Mutating a minibinder against a Halobacillus WYL domain-containing protein

Target sequence: MDGLFARSLDKNEKLVVIYMDSRGEVSQRSIRVMDIRGEDILVHCFAREKVRTLKKDRILSVFPASAVKRRRSAAME

Starting binder, 78 residues: SNEEDEVIEQILAFADRMSGKLGFNPKTKEVVESLAREYRRLRRRGKGSEEEMQKIFDRLVKILILVAEQILRAELEQ

This is the structural model for those sequences.
């Protein structure tokens, strides 16, 4: 997992994460890592077009956007 | 119900199988296990917990669907 965050930061690669927020809501998010700060990562969140801080412990799974592209439309339903 | 218990057991088995896979956070297994325990505790109480139980069950199902789909897609690309 940390290798994917580091690669996103270094090569500006887009990731897809499954994230559970502090309220317990689970969502799929497209992000680009902007900085790595220990257990926190600073990301650009594409759906919101905003920079956000995510907690690594709340990221349930992560993959490169290219690896998951075919199933994005199904996840929106 | 027995149907919901069967689904929860499948989600627990899924989280156990995915432990150690590259894109899967090991903390996720702990999250799934904690949610399953809370669901079963509320069910044993039997009284006035149906809305909270439904929220937990929906959360478990959503974790399974989103994480499984993502991991399966990544494995097919390998």
């Amino acid at each position: 997992m940390d290798g994917l965050f580091a690669r996103s930061l270094d090569k500006n690669e887009k990731l897809v994460v499954i994230y559970m927020d502090s309220r317990g809501e689970v969502s799929q998010r497209s992000i680009r890592v902007m900085d790595i700060r220990g257990e926190d990562i600073l990301v650009h969140c594409f759906a919101r077009e905003k920079v956000r801080t995510l907690k690594k412990d709340r990221i349930l799974s992560v993959f490169p956007a290219s690896a998951v592209k075919r199933r994005r439309s199904a996840a929106m339903e | 119900s027995n149907e919901e218990d069967e689904v929860i057991e499948q989600i627990l088995a899924f989280a156990d199988r995915m432990s150690g896979k590259l894109g899967f956070n090991p903390k996720t297994k702990e999250v799934v296990e904690s949610l399953a325990r809370e669901y079963r505790r509320l069910r044993r109480r039997g009284k006035g917990s149906e809305e909270e139980m439904q929220k937990i069950f929906d959360r478990l199902v959503k974790i399974l669907i989103l994480v499984a789909e993502q991991i399966l897609r990544a494995e097919l690309e390998q």

The site centers on target strands bearing V16, I18, M20, V26 and L60 to F63. The binder meets them with a loop around its N25, the beginning of helix 2 and one face of helix 3. All structures and outcomes here are computed, with each mutation's effect inferred from a predicted complex and never measured.

1. The first candidate changes T to P at position 28, and its predicted grip on the target is far looser than the starting design's. The binder's T28, in helix 2, rests against target L60 and hydrogen-bonds to its backbone. Proline has neither a hydroxyl nor a backbone NH to donate, which may explain the loss, though the variant cannot be placed reliably on the target. T28 stays.

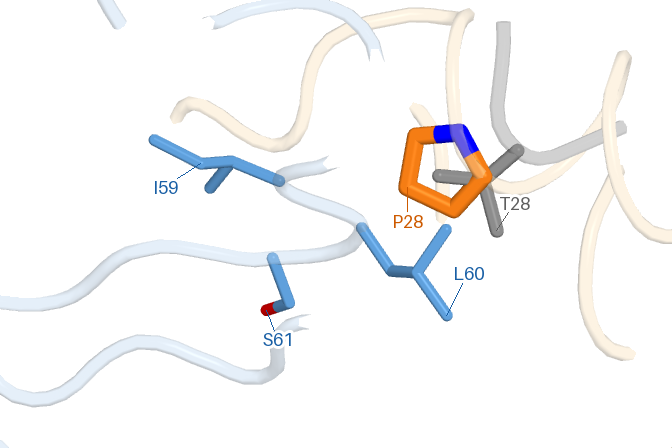
T to P at position 28 beside target I59, L60 and S61, with the old side chain gray, the new one orange and the target's residues blue. Dashes in these pictures mark polar contacts in a single prediction; the text follows the consensus of the predictions, so the two can differ.

2. With K to E at position 62, the binder is predicted to bind much more weakly than the best design so far. K62, in helix 3, lies against target V26 and hydrogen-bonds to its backbone. Glutamate is shorter, oppositely charged and unable to donate to a backbone carbonyl. Any of these could matter, as no dependable model of the complex emerges. The mutation is dropped.

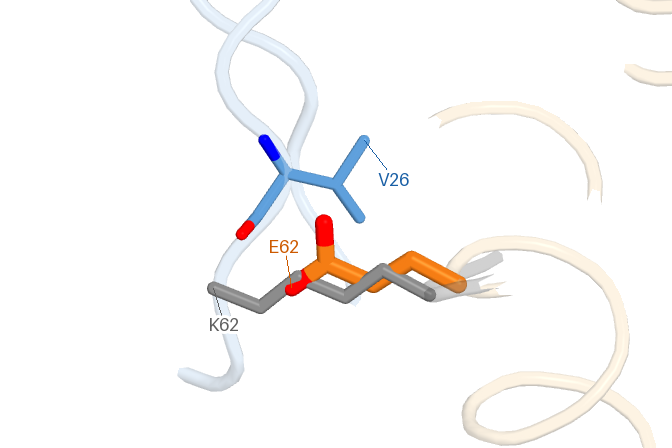
K to E at position 62, shown with target V26.

3. The sequence carrying V to A at position 31 is expected to bind more loosely. The binder's V31, in helix 2, makes a nonpolar contact with target M20. Alanine probably falls short of that methionine, although the variant's placement is uncertain. V31 is retained.

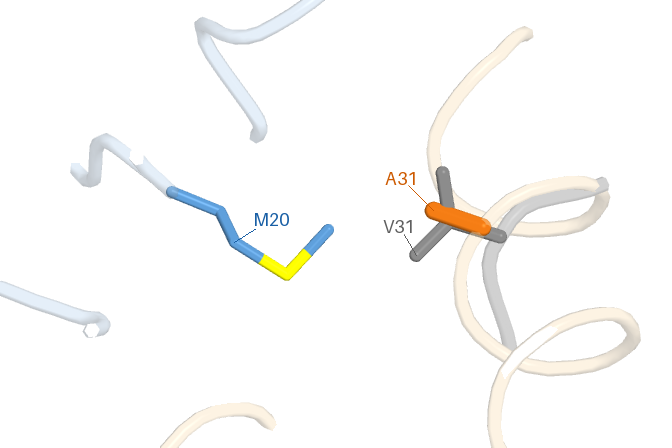
V to A at position 31, shown with target M20.

4. If the binder changes E to K at position 69, the modelled complex forms about as readily as before. Neither side chain holds a consistent contact with the target from this spot in helix 3, which may be why even a charge reversal matters so little here. E69 remains.

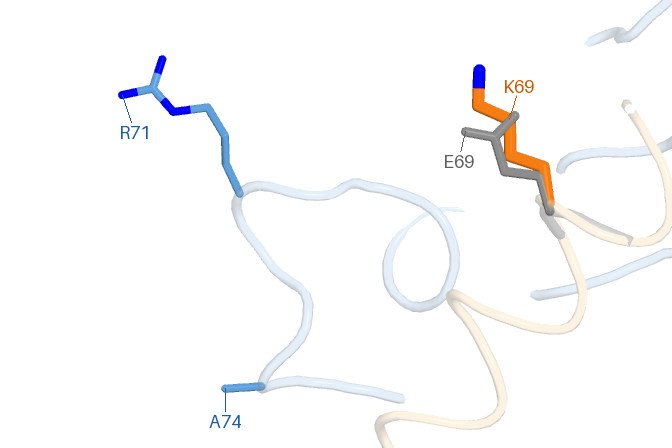
E to K at position 69, shown with target R71 and A74.

5. Predicted binding after F to R at position 24 is far worse than that of the best design so far. F24 only grazes target M1, L60 and S61, so direct contacts hardly explain the drop, and the variant finds no clear binding arrangement. The ring may instead support the binder loop, where the neighboring G23 and N25 form backbone hydrogen bonds with target V62 and L60. F24 stays.

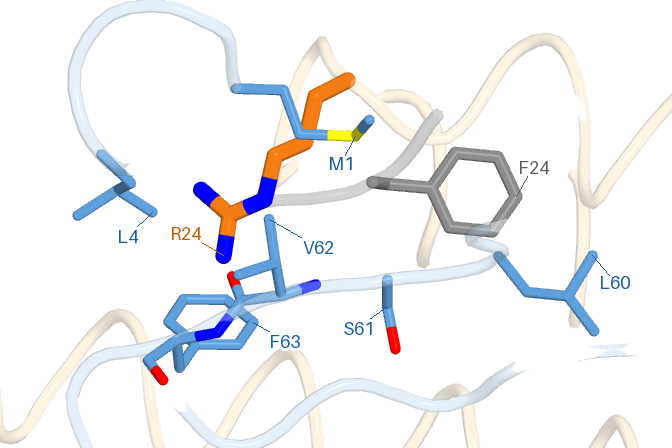
F to R at position 24, with the variant laid onto the earlier design's pose near target M1, L60, S61 and V62.

6. Once K to N at position 62 is introduced, the computed interaction weakens. Asparagine can donate a hydrogen bond, but it is neutral and may be too short to reach the backbone of target V26 as lysine does. Its actual contacts are unclear because the modelled complex is unreliable. The binder keeps K62.

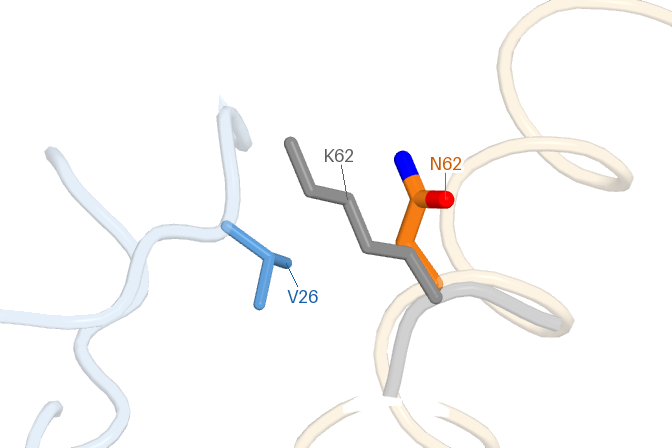
K to N at position 62, shown with target V26.

7. Changing L to G at position 66 makes the predicted grip much looser. The binder's L66 fits against target I18, V26 and S27. Glycine removes that nonpolar side chain and tends to destabilize helices, so both the contact and helix 3 itself may suffer. The variant has no well-defined position on the target and is set aside.

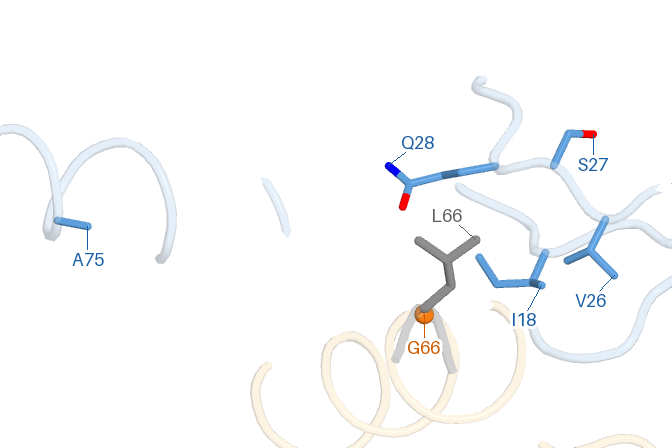
L to G at position 66, shown with target I18, V26, S27 and Q28.

8. The candidate with M to E at position 18 is predicted to bind more strongly than the best design so far. This position in helix 1 has no lasting target contact with either residue. Elsewhere, binder E77 comes to rest on target A67, while binder Q70 loses touch with target V62. These shifts do not clearly explain the gain, which is presumably indirect. E18 is carried forward.

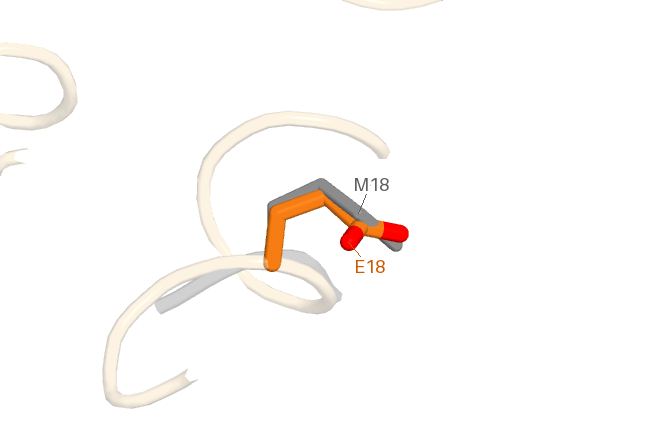
M to E at position 18, with no target residue close enough to be drawn.

9. With I to R at position 71, the sequence is expected to bind more tightly. Both side chains lie against target F63 from helix 3, and the contact between binder E77 and target A67 disappears. Arginine may suit this spot because its long stem can cover an aromatic ring while its charged tip stays hydrated, though no new contact accounts for the improvement. R71 joins E18 in the best design so far.

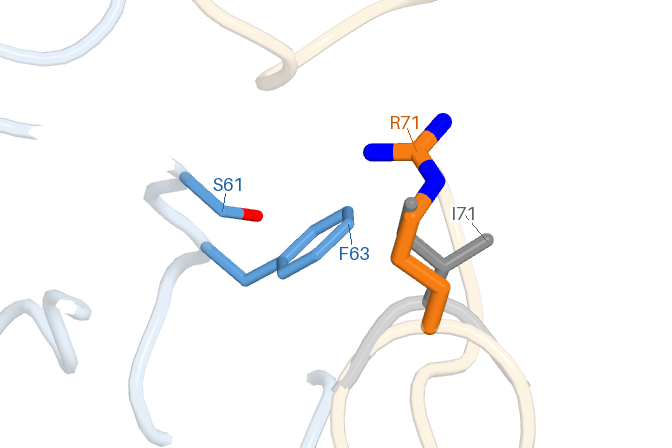
I to R at position 71, shown with target S61 and F63.

10. If the binder changes K to S at position 27, the complex is predicted to form less readily. K27, in helix 2, lies against target D57, whereas serine hydrogen-bonds to that residue's backbone. The new bond apparently does not make up for losing a long, positive side chain beside an acidic one. K27 stays.

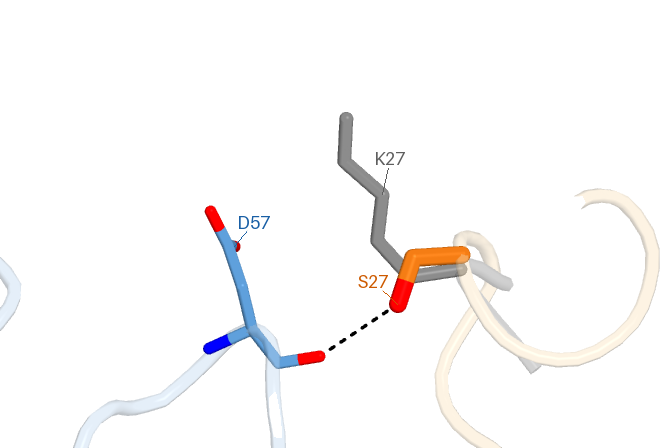
K to S at position 27, shown with target D57.

11. Modelled binding after E to N at position 77 is far better than that of the best design so far. E77, near the end of helix 3, has no stable target contact. N77 nestles against target A67 and hydrogen-bonds to the backbones of target A67 and K69. Binder R73 also settles onto target V68, while binder K62 loses its hydrogen bond to target V26. An amide can both donate and accept hydrogen bonds, which probably helps it fasten the helix end to exposed backbone. N77 is adopted.

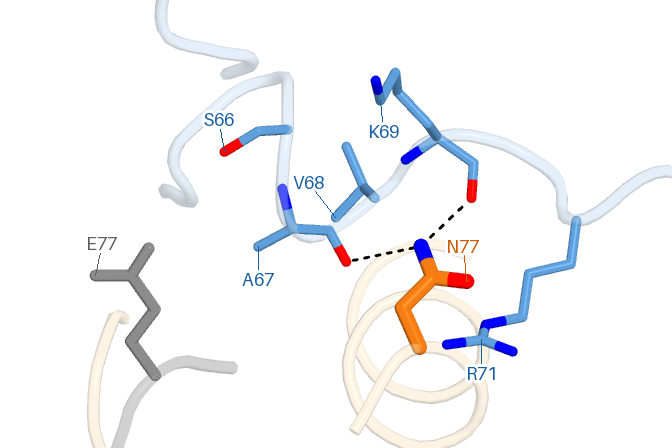
E to N at position 77, with the old binder laid onto the new pose beside target S66, A67, V68 and K69.

12. Once K to S at position 62 is introduced, the predicted interaction weakens. At this stage lysine touches target V26 without a hydrogen bond, and serine touches it too, so the contacts alone do not explain the result. Together with the glutamate and asparagine candidates, it suggests that length or positive charge matters here. K62 remains.

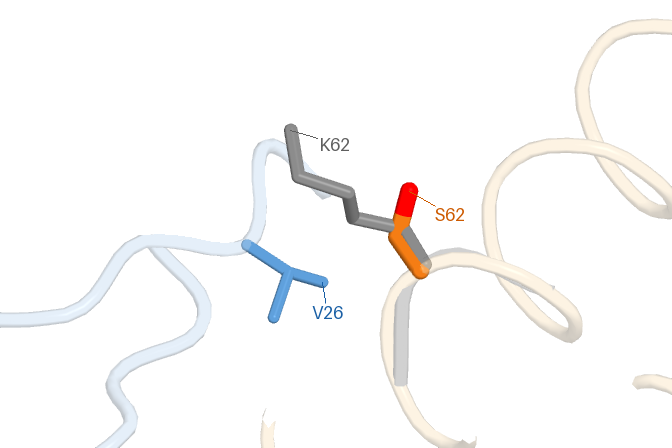
K to S at position 62, shown with target V26.

13. The variant with L to I at position 66 has a far looser predicted grip. Binder I66 still meets target I18 but loses V26 and S27, and the outcome is poor even though binder K62 regains its hydrogen bond. Isoleucine matches leucine in size but branches closer to the backbone. As glycine also fares badly, this patch seems to need leucine's reach and shape. L66 stays.

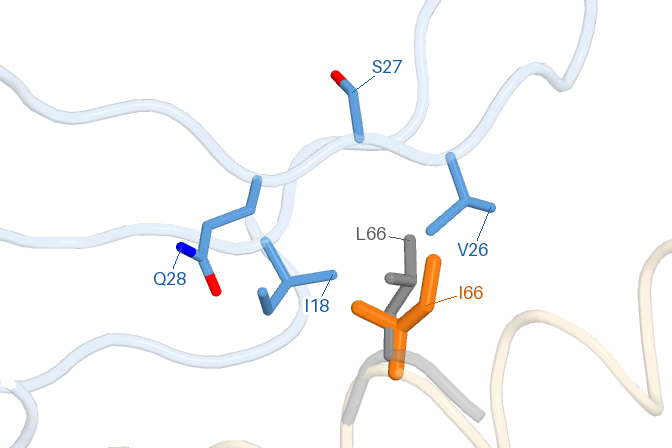
L to I at position 66, shown with target I18, V26, S27 and Q28.

14. With R to E at position 71, the binder is predicted to bind much more weakly. In the best design so far, binder R71 covers target F63 and also hydrogen-bonds to target S61. Glutamate loses that bond and scarcely reaches the ring, and binder Q70 no longer nestles against S61. Hydrogen bonds gained from binder G23 to S61 and from binder K62 to target V26 do not compensate. Since isoleucine and arginine both engage F63, losing that cover is a likely cause. R71 is retained.

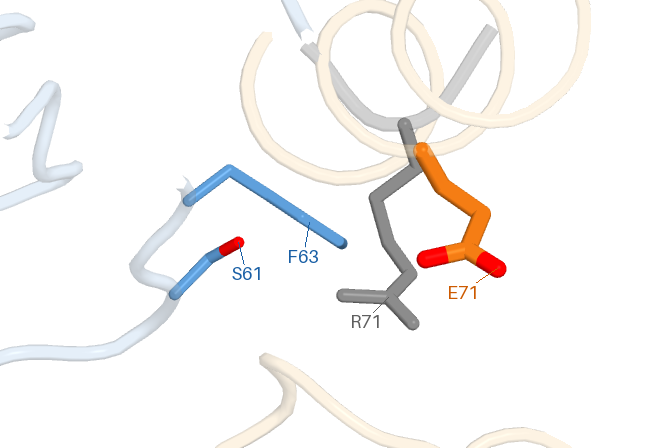
R to E at position 71, shown with target S61 and F63.

15. The sequence containing Q to L at position 70 is expected to bind more tightly. Binder Q70 hydrogen-bonds to target S61 and the backbone of V16, and lies against I18, S61 and F63. Leucine gives up those bonds but fits among target V16, I18, F63 and V68, a nonpolar cluster that probably prefers a hydrocarbon side chain. Binder R71 loses its bond to S61, while binder G23 gains one. Binder E69 also forms a salt bridge with the target's R71, and binder R73 hydrogen-bonds to target Q28, so the benefit may extend beyond the leucine's own contacts. L70 is carried forward.

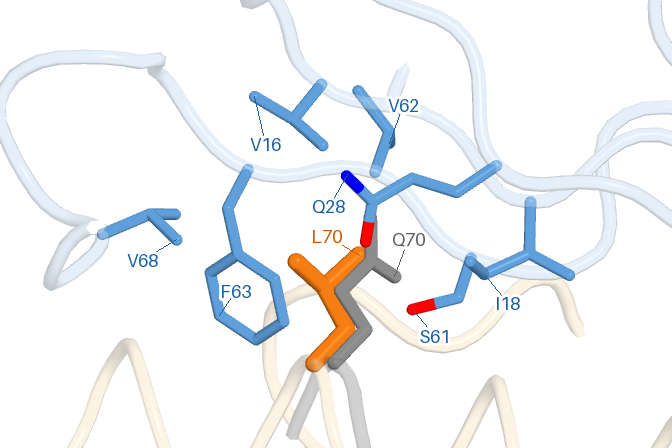
Q to L at position 70, shown with target V16, I18, S61, F63 and V68.

16. If the binder changes K to R at position 62, the modelled complex forms about as readily. In this design lysine again both touches target V26 and hydrogen-bonds to its backbone, and arginine does the same. This fits a preference for a long, positive side chain. With no clear gain, K62 stays.

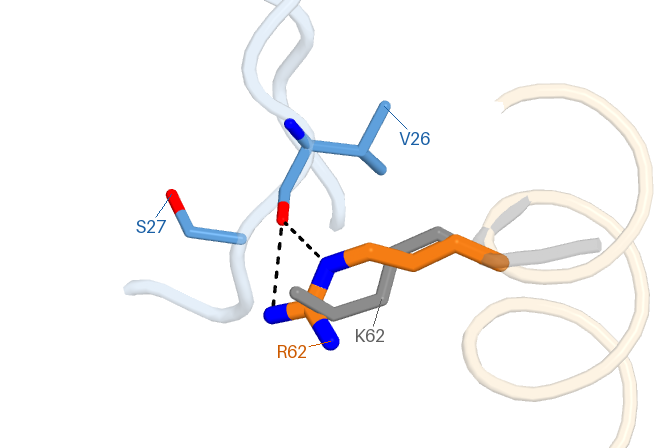
K to R at position 62, shown with target V26 and S27.

The best design overall is candidate 15, which combines M to E at position 18, Q to L at position 70, I to R at position 71 and E to N at position 77. Its interface is modelled with confidence, and its predicted binding is far better than the starting design's.

Final sequence: SNEEDEVIEQILAFADRESGKLGFNPKTKEVVESLAREYRRLRRRGKGSEEEMQKIFDRLVKILILVAELRLRAELNQ

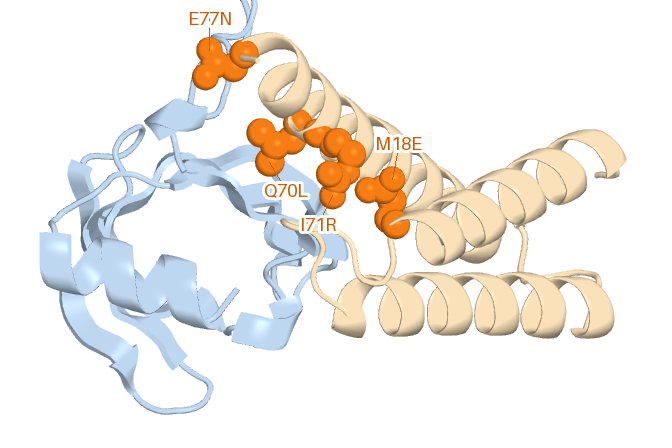
The whole final complex, with the target pale blue, the binder pale orange and the side chains that differ from the start as orange spheres.

The predictions favor a binder that covers the target's nonpolar strand surface with well-fitted side chains: leucine at 66 against target I18 and V26, leucine at 70 among V16, I18, F63 and V68, and valine at 31 against M20. Binder I63 and V67 add to this surface, though neither is varied here.

Around that core, they favor hydrogen bonds to the target's backbone, from binder G23, N25 and T28 along the stretch around target L60, and from asparagine at 77 near target A67. Long, positive side chains suit position 27 beside target D57, position 62 at V26 and position 71 over F63. Phenylalanine at 24 and glutamate at 18 are also preferred, despite little or no direct contact.

The predictions argue against proline at 28, arginine at 24, glutamate at 62 or 71, isoleucine at 66, and shortening the side chains at 27, 31, 62 or 66.